Designing a nanobody against a Clostridium IDEAL domain-containing protein

The target is an IDEAL domain-containing protein from Clostridium, possibly a single domain of it: MKFMKKEKINKFRINLGAIGREEDKVYIDVEYSDRKDNKVKVGFSIGIYEYGIVSYVVGYEIDVNLDEDIEEVLFDEARRLHENGYFYSALELFYEELDYLETM

The starting nanobody, numbered sequentially along the chain like the target, is: QVQLVETGGGLVQAGGSLRLSCATSGFRVSFNAVGWYRQAPGKERELVASIFLLNITDYADSVKGRFTISRDNAKNTISLEMNSLKPDDTAVYYCNILQSFFEEPKNWGQGTQVTVSS

Folding the sequences together gives this model.
């Protein structure tokens, strides 16, 4: 029996450096689809090297024209999210969860 | 262990409204992306509504403007308000954690049936 073919998923990582608590090293993982009808599905996750992926922060479709480099567009989108504080907020929530679990 | 209990489904006439609720345990909705899926007879399960950290939301085109996802962090619940329902919205509805657009979660509740008559 044959099921539907899965979408091909491409990935790259953006290192943010030691911006976490106690200089935890932080990165963004970007997962995206091939371009279809000038659109790419993308998901952004934040990770800490000590812990791995700690949050799936946001995902949506983004326009990527035929003459644009997909990873350049997605890198710029990650920059926009970072400048608006989305990844710092996700880190803060993770550390609150870690502290909460410590008291359980 | 993650547990998901969907409620609020039922039979409704086209143009009507329903509110679905999802009681969760084993994770906190405040720290996770979460969403609603649906599966119509003979079709693949599809993601129809998502709510992310900082309350950013996303919807499938087929439900945009008619459905609203929300969460109650204190009660650890997720809700789906469904307005202007159409027969094509007939499906079993499921809630879950979102970990990727590209992979479904492995653990599922029983879902709640929504049937929209013409």
């Amino acid at each position: 029996m044959k099921f539907m073919k899965k979408e091909k998923i491409n990935k790259f990582r953006i290192n943010l450096g030691a911006i976490g608590r106690e200089e935890d090293k932080v990165y963004i993982d970007v997962e995206y689809s091939d371009r279809k009808d000038n659109k790419v599905k993308v998901g952004f996750s934040i990770g800490i090297y000590e812990y791995g992926i700690v949050s799936y922060v946001v995902g949506y479709e983004i326009d990527v024209n035929l003459d644009e480099d997909i990873e350049e567009v997605l890198f710029d989108e990650a920059r926009r999210l970072h400048e608006n504080g989305y990844f710092y907020s996700a880190l803060e929530l993770f550390y609150e969860e870690l502290d909460y679990l410590e008291t359980m | 262990q993650v547990q998901l209990v969907e409620t609020g489904g039922g039979l409704v006439q086209a143009g009507g409204s329903l509110r679905l609720s999802c009681a969760t345990s084993g994770f906190r909705v405040s720290f996770n992306a979460v969403g609603w899926y649906r599966q119509a007879p003979g079709k693949e399960r599809e993601l129809v509504a998502s709510i992310f950290l900082l309350n950013i939301t996303d919807y499938a085109d087929s439900v945009k403007g008619r459905f609203t996802i929300s969460r109650d962090n204190a009660k650890n619940t997720i809700s789906l308000e469904m307005n202007s329902l159409k027969p094509d919205d007939t499906a079993v509805y499921y809630c879950n954690i979102l970990q990727s657009f590209f992979e479904e979660p492995k653990n599922w509740g029983q879902g709640t049936q929504v049937t929209v008559s013409s």

All structures and effects on binding described here are computed estimates that have not been tested by experiment.

What does Q99→K, in the binder's CDR3, do to the starting design? It is predicted to strengthen binding, and this candidate becomes the incumbent, the best design so far. Glutamine and lysine both only graze target Y56, so the contacts do not explain the gain. The new positive charge may suit a target rich in acidic residues, although no salt bridge appears.

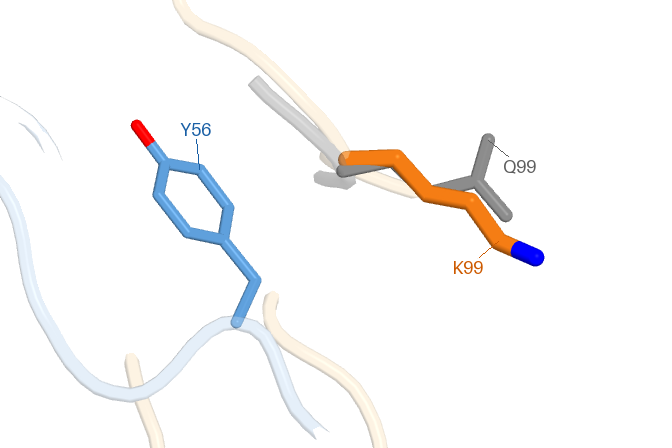
Q99→K is shown beside target Y56, with the old side chain in gray, the new one in orange and target residues in blue. Only one of the repeated predictions is pictured each time, with dashes for its possible hydrogen bonds; a bond that most other predictions lack is treated as absent in the text.

How does E103→W, further along CDR3, compare with the incumbent? Predicted affinity is far lower, and the substitution is dropped. Binder E103 has no lasting contact with the target, yet with tryptophan there the nanobody cannot be placed reliably. No lost contact accounts for this. A bulky ring in place of a flexible acid might disturb the shape of the loop.

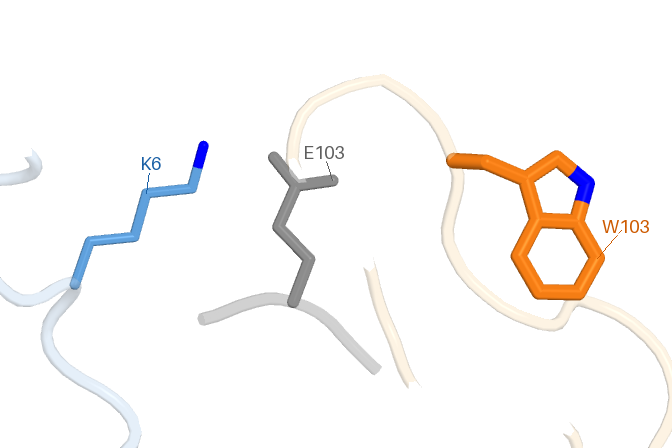
E103→W is shown near target K6, with the variant laid onto the earlier design's pose.

What about F101→N, also in CDR3? This is expected to hurt, so phenylalanine stays. Binder F101 rests against K41, V42, G59 and Y60 on the target's strands, while its backbone forms a hydrogen bond to target Y56. Asparagine also hydrogen bonds to Y56 but gives up the packing. A small polar side chain seems a poor replacement for the nonpolar cover that the ring provides.

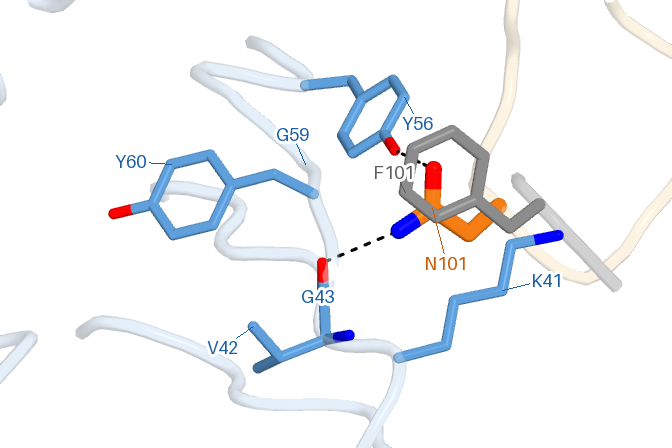
F101→N is shown among target K41, V42, G43, Y56, G59 and Y60.

What follows from F52→I in CDR2? The calculation strongly disfavors it, and the incumbent stands. Binder F52 lies along the target strand from Y56 through V57 and V58 to G59, whereas the isoleucine candidate has no dependable binding orientation. Both side chains are hydrophobic, so shape is the likely issue: a flat ring can cover a stretch of strand that a shorter, branched chain cannot.

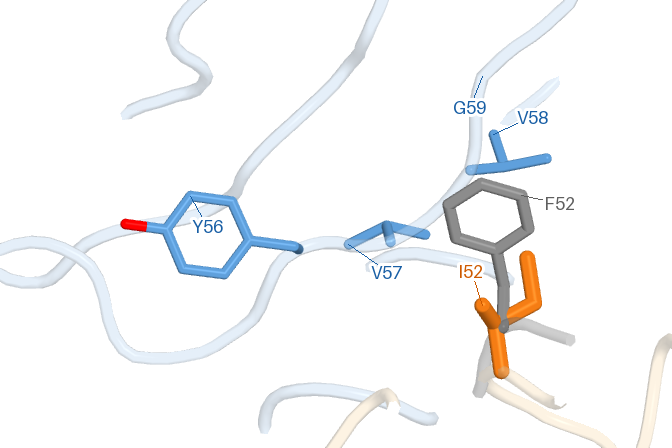
F52→I is shown against target Y56, V57, V58 and G59.

How does A33→G/L53→I/L98→R fare, with a substitution in each CDR? It is predicted to impair binding severely and is set aside. In the incumbent, binder A33 and L98 both lean on target Y56, and binder L53 meets A90 on a target helix. The candidate's position on the target is uncertain. Glycine removes a methyl group beside Y56 and arginine brings a charge there, but this combination cannot show which substitution is responsible.

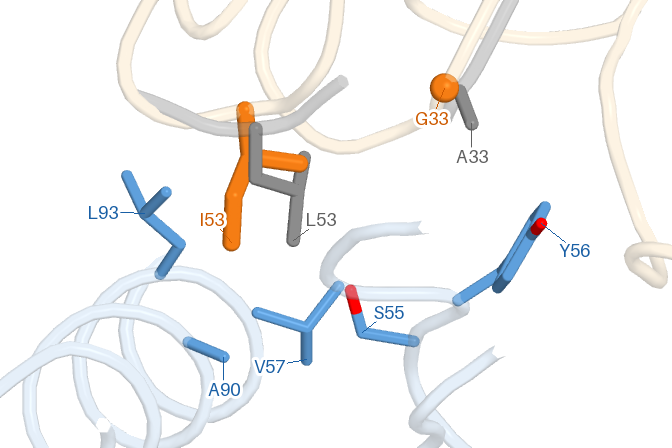
L53→I and A33→G are shown with target S55, Y56, V57, A90 and L93.

And L53→I alone? Predicted affinity is higher, making this the new incumbent, with K99 retained. Where leucine touches target A90, isoleucine reaches both A90 and L93, so branching nearer the backbone appears to fit this hydrophobic helix face better. The gain comes even though binder R28 loses its salt bridge to target E97. It also suggests that the previous candidate's trouble involves A33→G, L98→R or both.

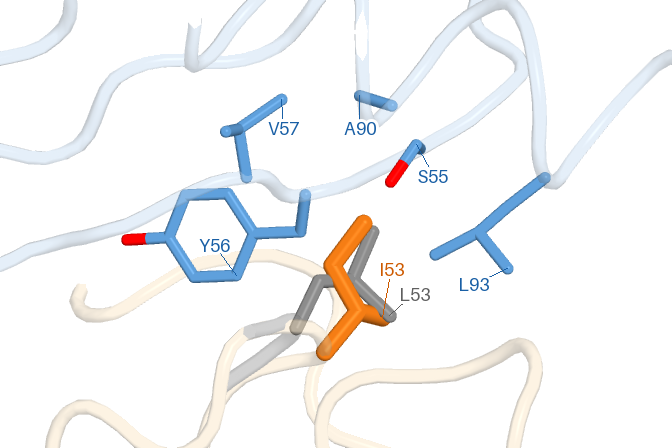
L53→I is shown with target S55, Y56, V57, A90 and L93.

What happens with L98→K in CDR3? Binding is predicted to weaken greatly, and leucine is kept. Lysine still lies against target Y56, but contacts disappear elsewhere: binder A33 leaves Y56, binder D58 loses its salt bridge to target K41, and binder S100 loses its hydrogen bond to target E31. A charged group at this nonpolar spot may unsettle the surrounding loops.

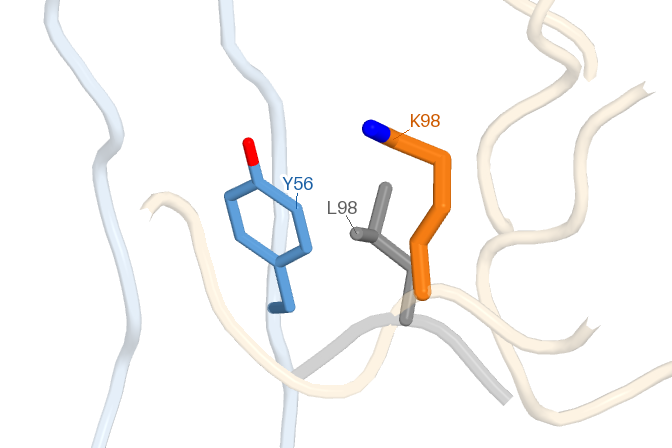
L98→K is shown beside target Y56.

What does the opposite charge, L98→E, do? It is expected to hurt, though less than lysine, and the incumbent is unchanged. Glutamate maintains contact with target Y56, but the same bonds from binder D58 and S100 vanish, along with the backbone hydrogen bond from binder F101 to Y56. Since either charge is disfavored, position 98 probably needs an uncharged, hydrophobic side chain.

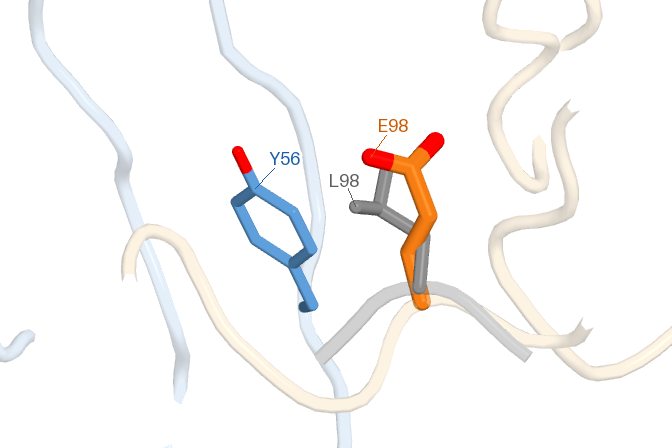
L98→E is shown beside target Y56.

What comes of F31→N/I56→D/D58→N, spanning CDR1 and CDR2? The set is predicted to improve binding, and all three substitutions enter the incumbent. Binder F31 lies against target L93 and E97; asparagine lets go of L93 but stays on E97 and hydrogen bonds to it. Binder D56 preserves the contacts that isoleucine makes with target V58 and Y86 and adds a hydrogen bond to Y86. Binder N58 gives up the salt bridge to target K41 and only brushes target G59, Y60 and E61.

Elsewhere, binder R28 regains its salt bridge to target E97, and binder F101 slips off target K41. Matching polar side chains to polar target groups is a plausible reason for the gain, but no single substitution can take the credit.

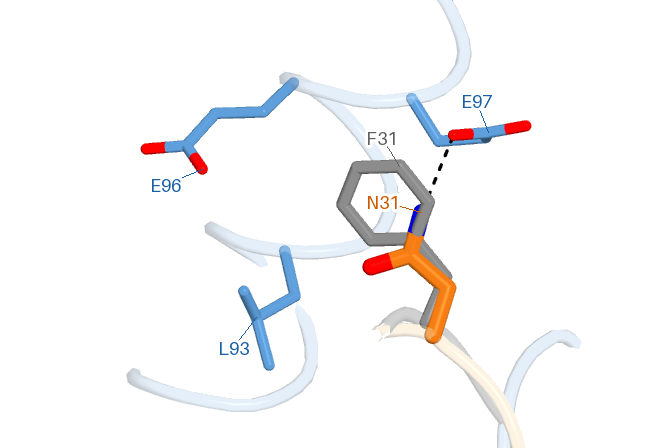
F31→N is shown near target L93, E96 and E97.

How does F52→E in CDR2 turn out? Predicted affinity falls sharply, so F52 remains. Of the strand from target Y56 to G59 that the ring covers, glutamate touches only V58. Binder D56 stops nestling against target V58 and Y86, and binder F101 shifts onto target G43 and Y56 while losing its backbone hydrogen bond. Taken with the isoleucine result, this suggests that the broad aromatic ring anchors the interface.

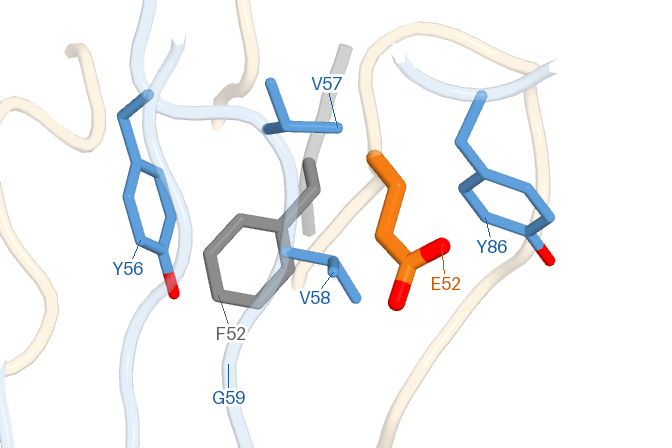
F52→E is shown with target Y56, V57, V58, G59 and Y86.

What is the effect of I53→Y/D56→S/F101→L, in CDR2 and CDR3? The combination is heavily disfavored by the calculation and is discarded. It alters the binder's fit against target A90 and L93, its hydrogen bond to target Y86, and its cover over target V42, G59 and Y60, and no trustworthy complex emerges. Tyrosine may be too large for the space at position 53, but the effects cannot be separated.

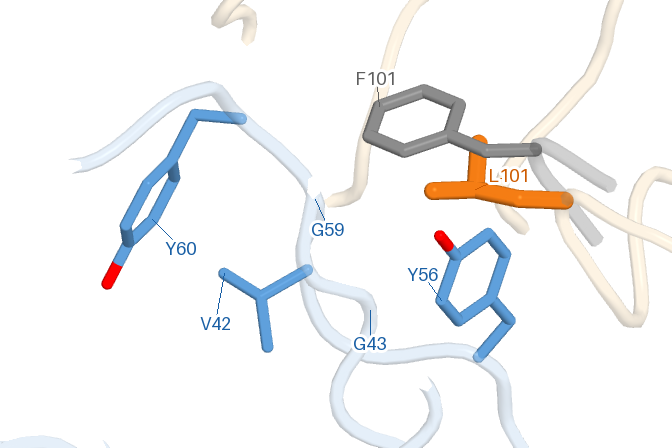
F101→L is shown among target V42, G43, Y56, G59 and Y60.

Where does N31→L/D56→I/F101→P lead, touching all three CDRs? It is expected to hurt a great deal, and the incumbent holds. Binder L31 contacts target L93 and E97, and binder I56 contacts target V58 and Y86, but neither can supply the side-chain hydrogen bond of the residue it replaces. Binder P101 sits against target E31, G43 and Y56, with its backbone bonding to target K41 instead of Y56.

Binder N58 gains a hydrogen bond to the backbone of target G59, while binder S100 loses its bond to target E31. The missing polar pairings and a CDR3 reshaped by rigid proline could each contribute.

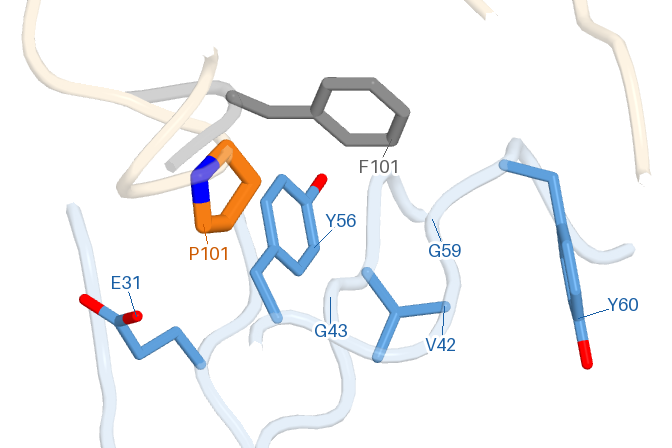
F101→P is shown with target E31, V42, G43, Y56, G59 and Y60.

What about N31→V/L98→I/F101→V, in CDR1 and CDR3? Predicted affinity is about the same, so the incumbent is not replaced. Binder V31 touches target E97 without a hydrogen bond, and binder I98 stays against target Y56. Binder V101 holds on to target V42 but trades G59 and Y60 for G43 and Y56. Gains and losses may cancel here. Even so, neither the hydrogen bond at 31 nor a ring at 101 appears indispensable, at least in this combination.

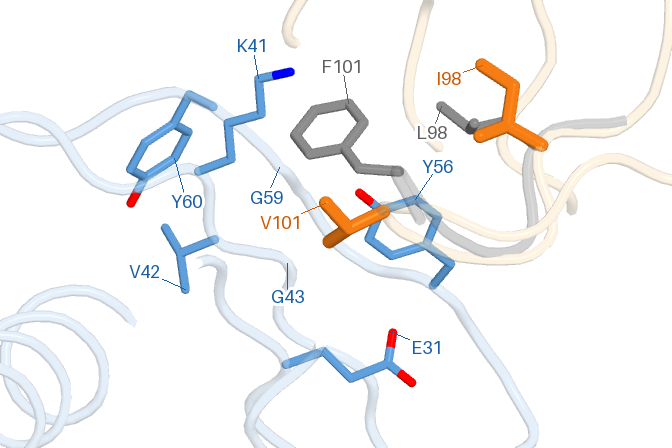
F101→V and L98→I are shown with target E31, K41, V42, G43, Y56, G59 and Y60.

How does F102→N in CDR3 perform? It is predicted to weaken binding and is not adopted. Binder F102 spreads across target I9, E31, Y32, S33 and K41, whereas asparagine reaches only I9. Binder F101 moves toward the vacated patch, meeting target I9, E31 and Y32 but losing target G59 and its backbone bond to Y56. The bond from binder S100 to target E31 also goes. The ring at 102 apparently both covers this patch and keeps its neighbors in place.

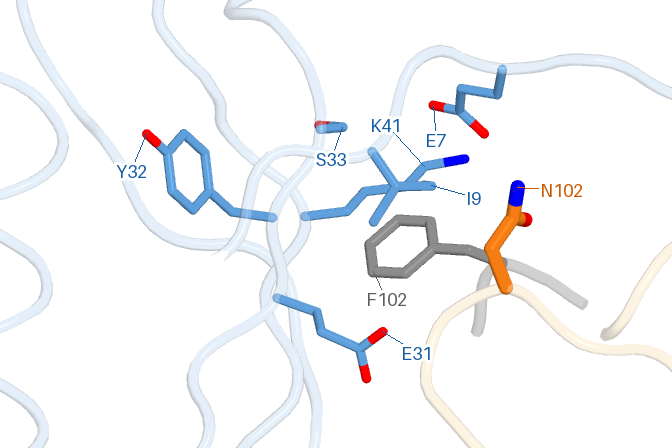
F102→N is shown among target E7, I9, E31, Y32, S33 and K41.

What does K99→V in CDR3 bring? Predicted affinity is lower, and lysine stays. Both residues make only glancing contact with target Y56, so direct contacts again offer no explanation. That lysine outperforms both glutamine and valine is consistent with a benefit from positive charge.

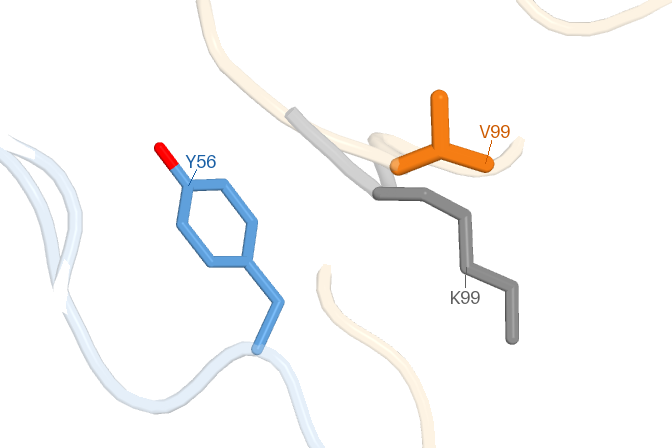
K99→V is shown beside target Y56.

And K106→E, near the end of CDR3? The calculation disfavors it, leaving the incumbent in place. Neither side chain has a persistent contact with the target. Reversing the charge could add long-range repulsion from the acidic target or alter the loop, but the contacts do not settle the cause.

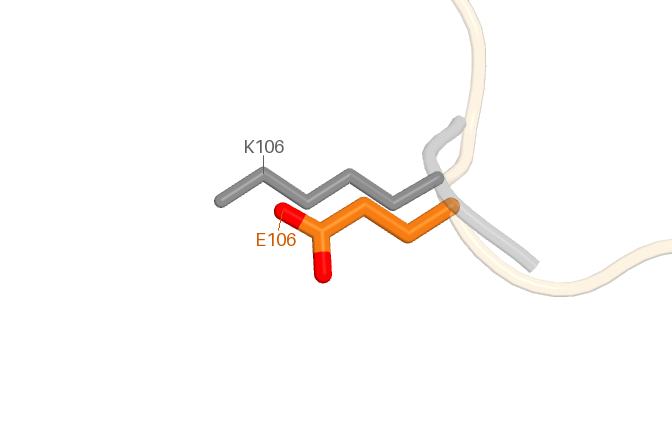
K106→E is shown with no target residue close enough to be drawn.

The best design overall carries F31→N/L53→I/I56→D/D58→N/Q99→K. It is predicted to bind far more strongly than the starting nanobody, and its interface is modeled with confidence.

Its sequence is: QVQLVETGGGLVQAGGSLRLSCATSGFRVSNNAVGWYRQAPGKERELVASIFILNDTNYADSVKGRFTISRDNAKNTISLEMNSLKPDDTAVYYCNILKSFFEEPKNWGQGTQVTVSS

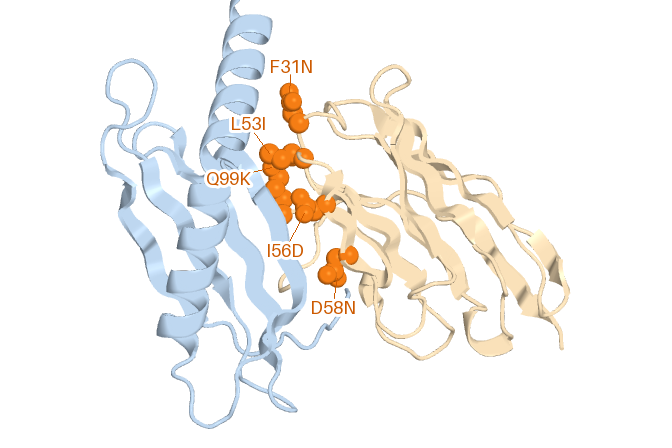
The whole final complex is shown with the target in pale blue, the binder in pale orange and side chains that differ from the start as orange spheres.

What does this target want from a binder? The predictions favor nonpolar cover over its strands: aromatic F52 along target Y56 to G59, F102 over target I9, E31, Y32, S33 and K41, and A33 with a hydrophobic residue at 98 against target Y56. Binder 101 is well served by phenylalanine, with valine tolerated in one combination. On the helix, isoleucine is preferred to leucine at 53 against target A90 and L93, while the untested binder L54 meets target Y86 and S89.

Polar contacts complete the favored design, although their separate contributions are unknown: binder R28 and N31 pair with target E97, binder D56 with target Y86, and binder S100 with target E31. Lysine is favored at binder 99 and 106 despite little or no direct contact. Binder D61 lies near the like-charged target E61, a possible liability that no candidate tests. The predictions argue against removing the rings at 52 or 102, placing a charge at 98, using asparagine at 101, or putting tryptophan at 103.